# Minibinder edits against Citrobacter farmeri 5'-methylthioadenosine/S-adenosylhomocysteine nucleosidase

The starting design was a 68-residue minibinder whose first strand paired with a strand of its target, the 5'-methylthioadenosine/S-adenosylhomocysteine nucleosidase of Citrobacter farmeri. Its helix and loops rested against the surrounding surface. All structures and binding outcomes here were computed, and none was tested experimentally.

Target sequence: MLQQAIHADLNILDTVIAKEIGYHDVAEEILTEYPPWMDSSFFTVDAGLLSGLIESNAHDPSVVVGRMATGEKFIDNHGREDIIASCNPLCVDMETASIVHVCYINRIPFSAIRTISDTPKESGNEVFKKNCQCAGKKSVIVLRRYLDSILIIKP

Starting binder sequence: DPRRLVAFILDVGDHHGRSPRRTAVPIIDPSDRRDIRVVHVVILDDRGRVVRELSADEDAEELLRLLS

This is the structural model for those sequences.
């Protein structure tokens, strides 16, 4: 899945630990005034998972924390400006919010860890193809650091 | 004796030579910190549709290695 950087300081293979996840192309009242009657248009991740992920990755400057947004389209330069004005996410994709939406309804604590594969300066099919294998490996490394930090090894 | 499953939404690479882009959603039982288990894994395509669903009772470290 394509992970497009929105924030100017993000680079290819930087990893975002989600603090908040939402749709950038769904009106807020759809989520707040109908099921599941959310307080806002953003799903917040589990606080324990978030703090653990932050602490276990604090040594890595390529790991950042922030807002993710999801929509149905690849974002060009014009769409980028609109998304920044609307909710100012670090990155966008096409599926994360819909997945966490299901987790929210089922009351499963969740976290999202997504690695940048496309930026305004480095974009297109060839850039994406080169980076998507590495992006998967990076996201798993970030999760593994957390799991290792909570694992108690028997003697 | 409550159990709390947690879900992670991750990028996954194509290590089977099929689709190059997928999202993995491992569901993990971390309640025993000496034995963290993956209970379930959902693999999604680039449209967010479920293309694979596994019920797994495996060590989380081994499964994450396979997903990377």

Binder residues A7 and I9 made the pairing through backbone hydrogen bonds to target P109, S111 and I113. Binder F8, L10 and L64 gathered around target L143, and binder D11 formed a salt bridge with target R114. Below, residues belong to the binder unless marked as the target's.

1. The I9V variant was predicted to be about as good a binder as the starting design, which remained the current lead. Valine, one carbon shorter, lost contact with target V100 but kept target I99, A112 and R114, along with the backbone pairing. Both side chains are β-branched and suit a strand.

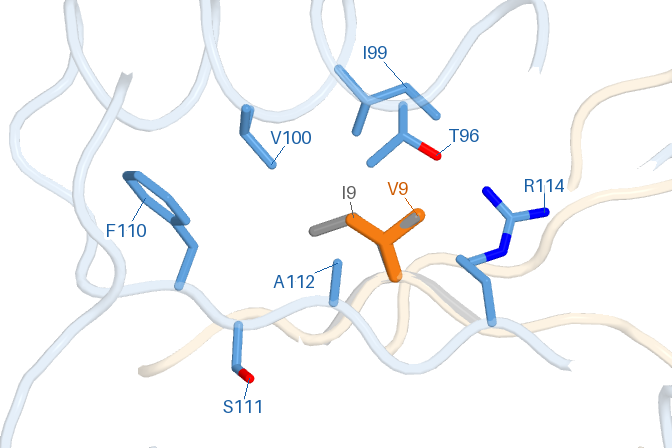
I9V near target I99, V100, A112 and R114, with the old side chain gray, the new one orange and target residues blue. Only one of the repeated predictions is pictured each time, with dashes for its possible hydrogen bonds; the text goes by what most predictions agree on, which may be fewer bonds.

2. I28L, I36P and E61A together weakened predicted binding and were dropped. L28 still met target L147, but P36 lost target I150 while keeping target L151. A61 gave up the salt bridge to target R144 and made no lasting contact. Either loss could have contributed.

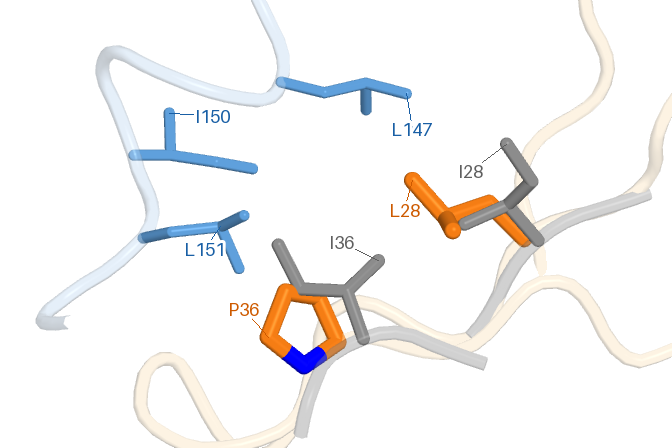
I36P and I28L beside target L147, I150 and L151.

3. Given H16E, the variant was expected to roughly equal the current lead, and it was not kept. Neither histidine nor glutamate engaged the target from this loop, which probably explains why the added charge mattered little.

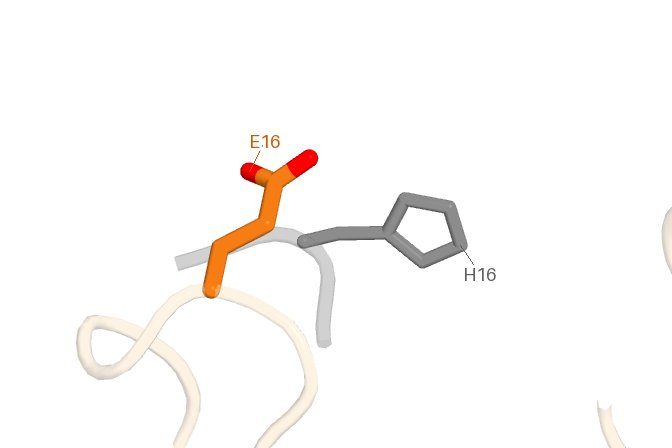
H16E, with no target residue near enough to draw.

4. The variant with A7V, G13P and E61W was a better binder in the predictions and became the current lead. V7 kept the strand pairing and reached target C103 and I108. P13 settled against target G136, which glycine had only grazed, and may have stiffened its loop. W61 traded the salt bridge for packing across target R144, L147, D148 and L151. It also hydrogen-bonded to target D148, where glutamate had put two negative charges close together. This variant alone could not apportion the gain.

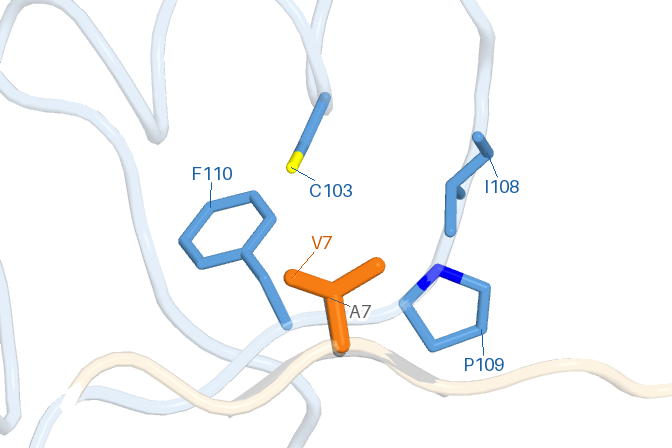
A7V beside target C103, I108 and P109.

5. D46E left modeled binding about as tight as before and was not adopted. The longer acid rested on target M1, which aspartate had scarcely reached, but contact with the chain's tip apparently added little.

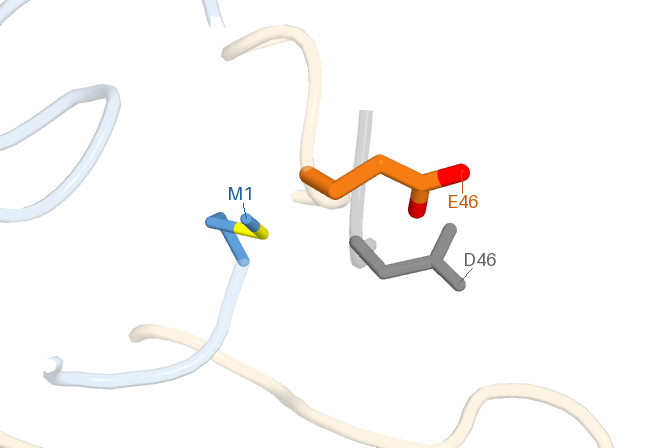
D46E next to target M1.

6. With L10A, the variant was expected to fall far short of the current lead. Leucine had lain against target S139, V140 and L143, and a methyl group probably could not fill that space. No reliable bound arrangement emerged, so the new contacts were unknown. L10 stayed.

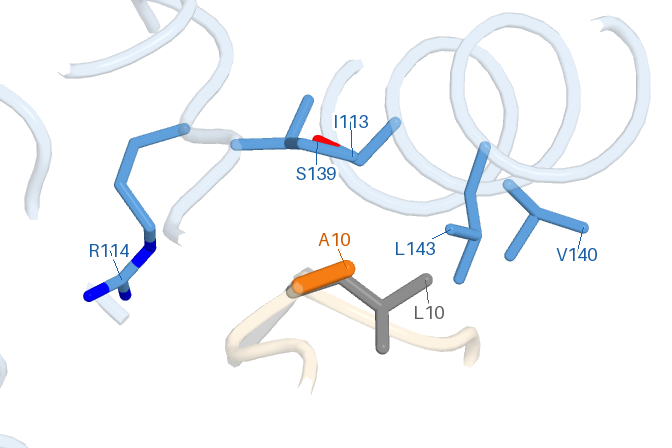
L10A among target I113, S139, V140 and L143.

7. The F8V, P13Y and D46S variant was computed to be a worse binder than the current lead and was discarded. V8 kept target L143 and gained target I113, but lost target S111 and Y146. Y13 spread over target C132, Q133, A135 and G136, and S46 met target M1. Losing the aromatic ring at position 8 or the rigidity at 13 may have outweighed the added contacts.

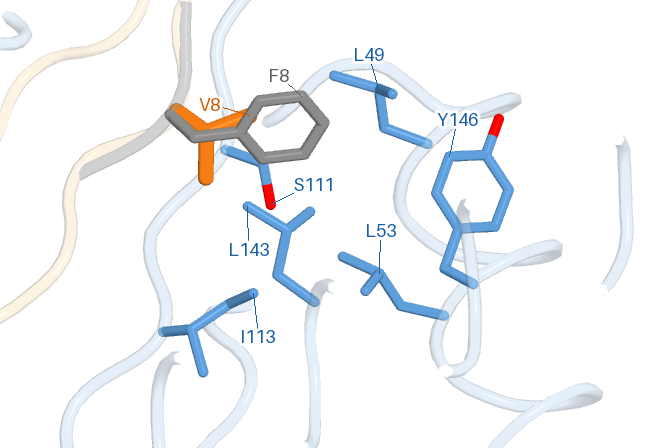
F8V near target S111, I113, L143 and Y146.

8. L10K left predicted binding far weaker and was rejected. The variant could not be placed on the target with confidence. Lysine would bring a charge to where leucine had covered target V140 and L143. Taken with L10A, this suggested that the site needs both bulk and nonpolar character.

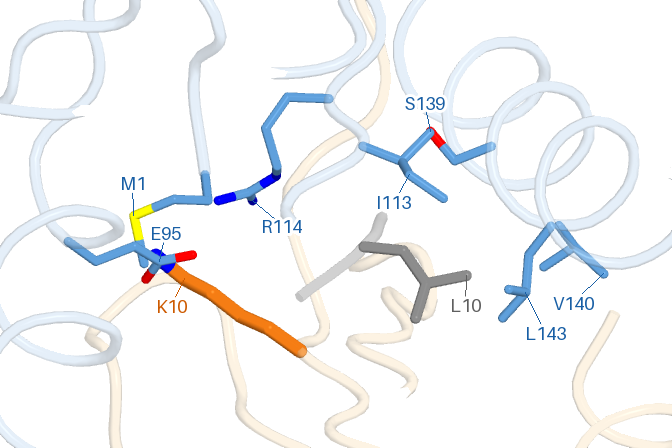
L10K overlaid on the earlier design's pose, near target S139, V140 and L143.

9. Given R34Y, the variant was expected to bind about as well as the current lead, and R34 stayed. Tyrosine kept the contacts with target I152 and K154 and removed a positive charge beside that lysine. The repulsion had presumably cost little.

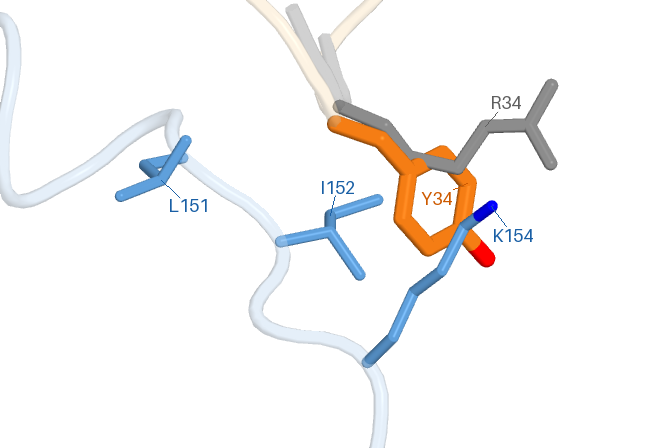
R34Y beside target I152 and K154.

10. The P30I variant was predicted to be a better binder and took over as the current lead. Proline had only brushed target I150, whereas isoleucine packed against it. Elsewhere, P20 gained a backbone hydrogen bond to target Q133, and W61 lost its packing against target D148 but kept the hydrogen bond. Better hydrophobic cover of target I150 was the simplest explanation, though freeing the loop from proline may also have helped.

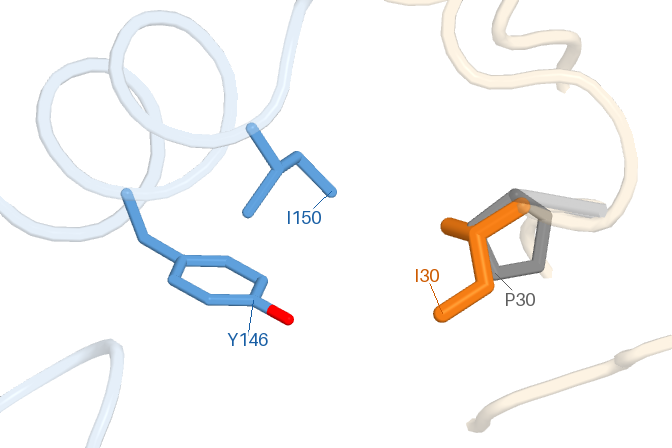
P30I near target Y146 and I150.

11. R21G left computed binding essentially unchanged and was not carried forward. Arginine had hydrogen-bonded to the backbone of target M1 and touched target M1, L2 and C132, while glycine made only glancing contact. Those arginine contacts therefore seemed dispensable.

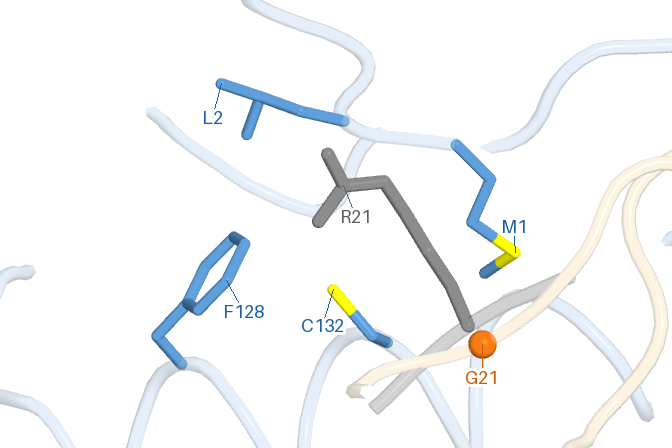
R21G near target M1, L2, F128 and C132.

12. With V7A, I9V and R21G, the variant was expected to roughly match the current lead, which was retained. A7 lost target C103 and I108, V9 added target R114, and G21 again shed the arginine's contacts. The strand pairing survived. Since I9V and R21G had each been neutral, the gain in variant 4 probably owed more to G13P or E61W than to A7V.

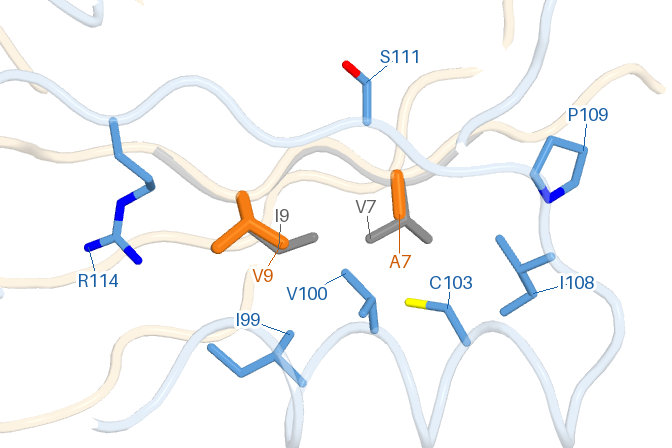
I9V and V7A beside target I99, C103, I108 and R114.

13. The D11P, I28P and L64Y variant was predicted to be a far worse binder and was dropped. It had no dependable bound structure to inspect. D11 had supplied the salt bridge to target R114 and hydrogen bonds to target T115 and S139. I28 had only skimmed target L147, while L64 had nestled among target V140, L143, R144 and L147. Prolines could have disrupted both edited strands, and tyrosine may have been too large, but these causes were not separated.

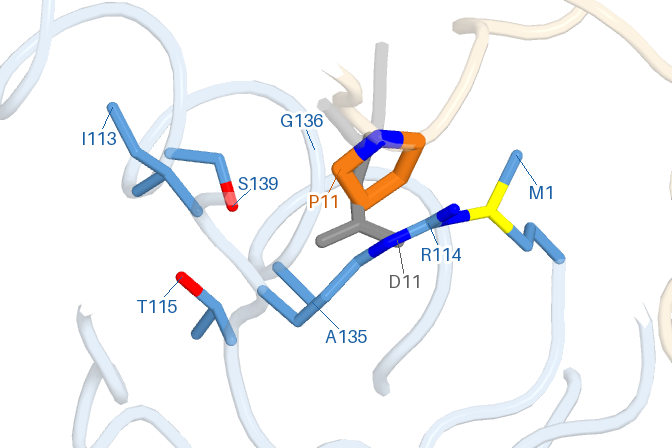
D11P near target R114, T115 and S139.

14. I9V, tried alone on the newer lead, again left modeled binding about as tight and was not kept. Valine preserved the backbone pairing and the contacts with target I99 and A112. P20 lost its hydrogen bond to target Q133 at no evident cost.

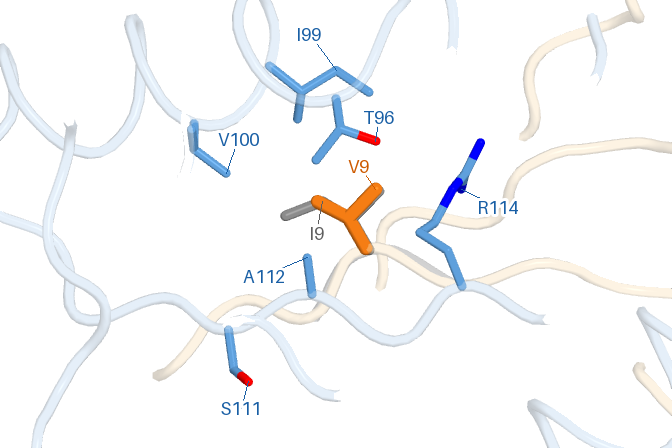
I9V beside target I99, V100, S111 and A112.

15. Given D14H, R33Y and L64Q, the variant was expected to bind far more weakly than the current lead and was set aside. Its placement was too uncertain to assign contacts. D14 had made a backbone hydrogen bond to target Q133, and R33 had both packed against and hydrogen-bonded to target I150 and I152. Polar glutamine at the largely hydrophobic site of L64 was a plausible cause, though not an isolated one.

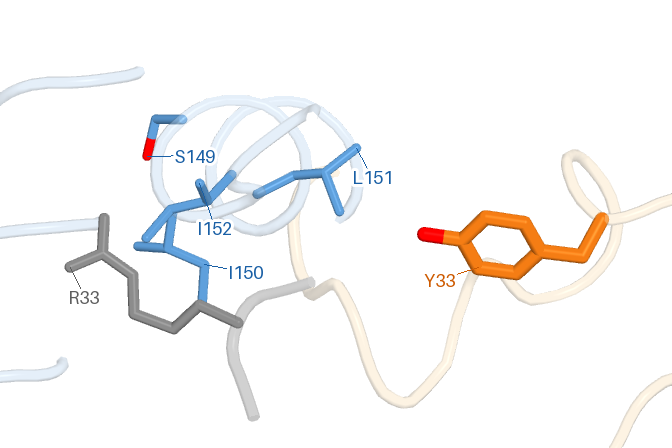
R33Y superimposed on the earlier design's pose, near target I150, L151 and I152.

16. The P20T, R33Y and W61K variant was modeled as a worse binder and was not adopted. T20 lost target F128 and Q133 and barely reached target C132. Y33 exchanged the hold on target I150 and I152 for contact with target I153. K61 formed a salt bridge with target D148 but lost target L151. Because R33Y appeared here with a smaller penalty, it probably did not explain variant 15 by itself.

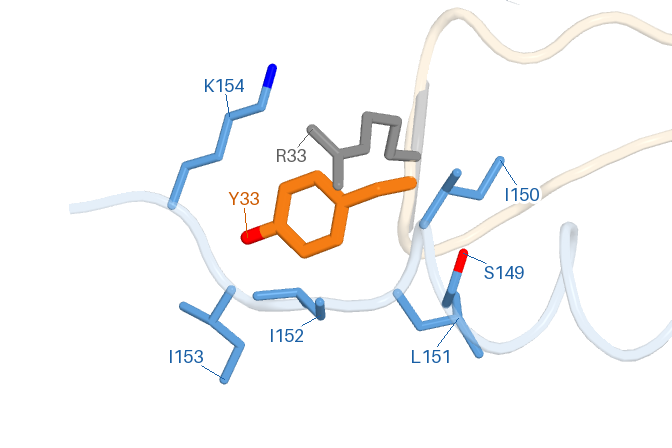
R33Y beside target I150, I152 and I153.

17. H16E, repeated on the current lead, left predicted binding about the same and was not kept. The position still made no steady contact. R21 gained a hydrogen bond to the backbone of target T115, without apparent benefit.

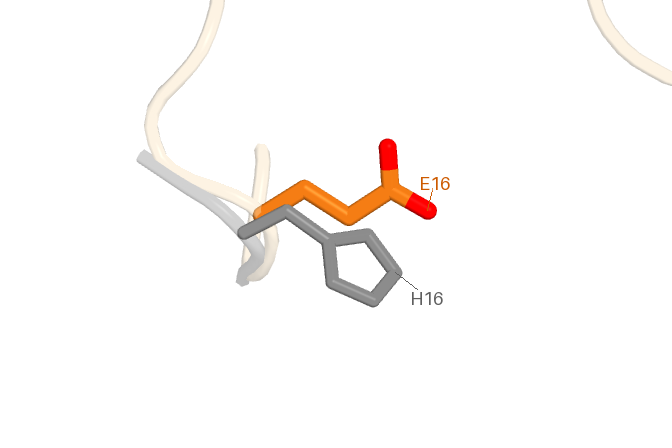
H16E, with no target residue within drawing range.

The best design overall was variant 10, which carried A7V, G13P, P30I and E61W. It had a confidently modeled interface and was predicted to bind better than the starting design.

Final binder sequence: DPRRLVVFILDVPDHHGRSPRRTAVPIIDISDRRDIRVVHVVILDDRGRVVRELSADEDAWELLRLLS

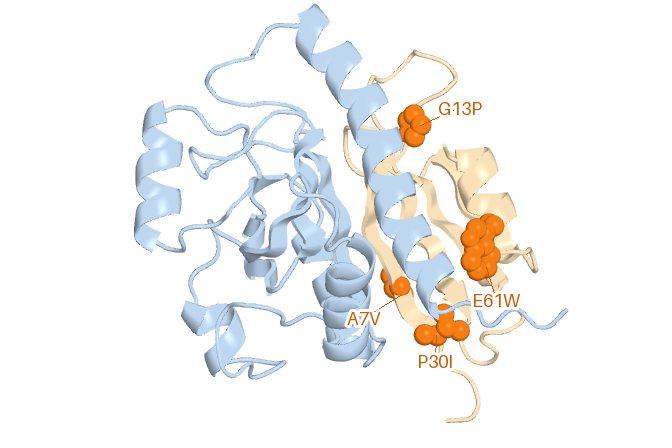
The final complex, with the target pale blue, the binder pale orange and side chains that differ from the start as orange spheres.

The predictions favored a binder strand paired with target P109 to I113, with leucine at position 10 against target V140 and L143. This was the clearest side-chain requirement, since both alanine and lysine were very costly. They also favored isoleucine at 30 against target I150. Evidence from combined edits supported an aromatic ring at 8, aspartate at 11 facing target R114, proline at 13, arginine at 33, and tryptophan at 61 with leucine at 64 covering the helix around target L147. Position 9 accepted isoleucine or valine, and positions 16, 21, 34 and 46 tolerated the single edits tried. The predictions argued against a small or charged residue at 10 and, less directly, against new prolines in the strands, bulky or polar replacements at 64, and reduced cover of target I150 and L151.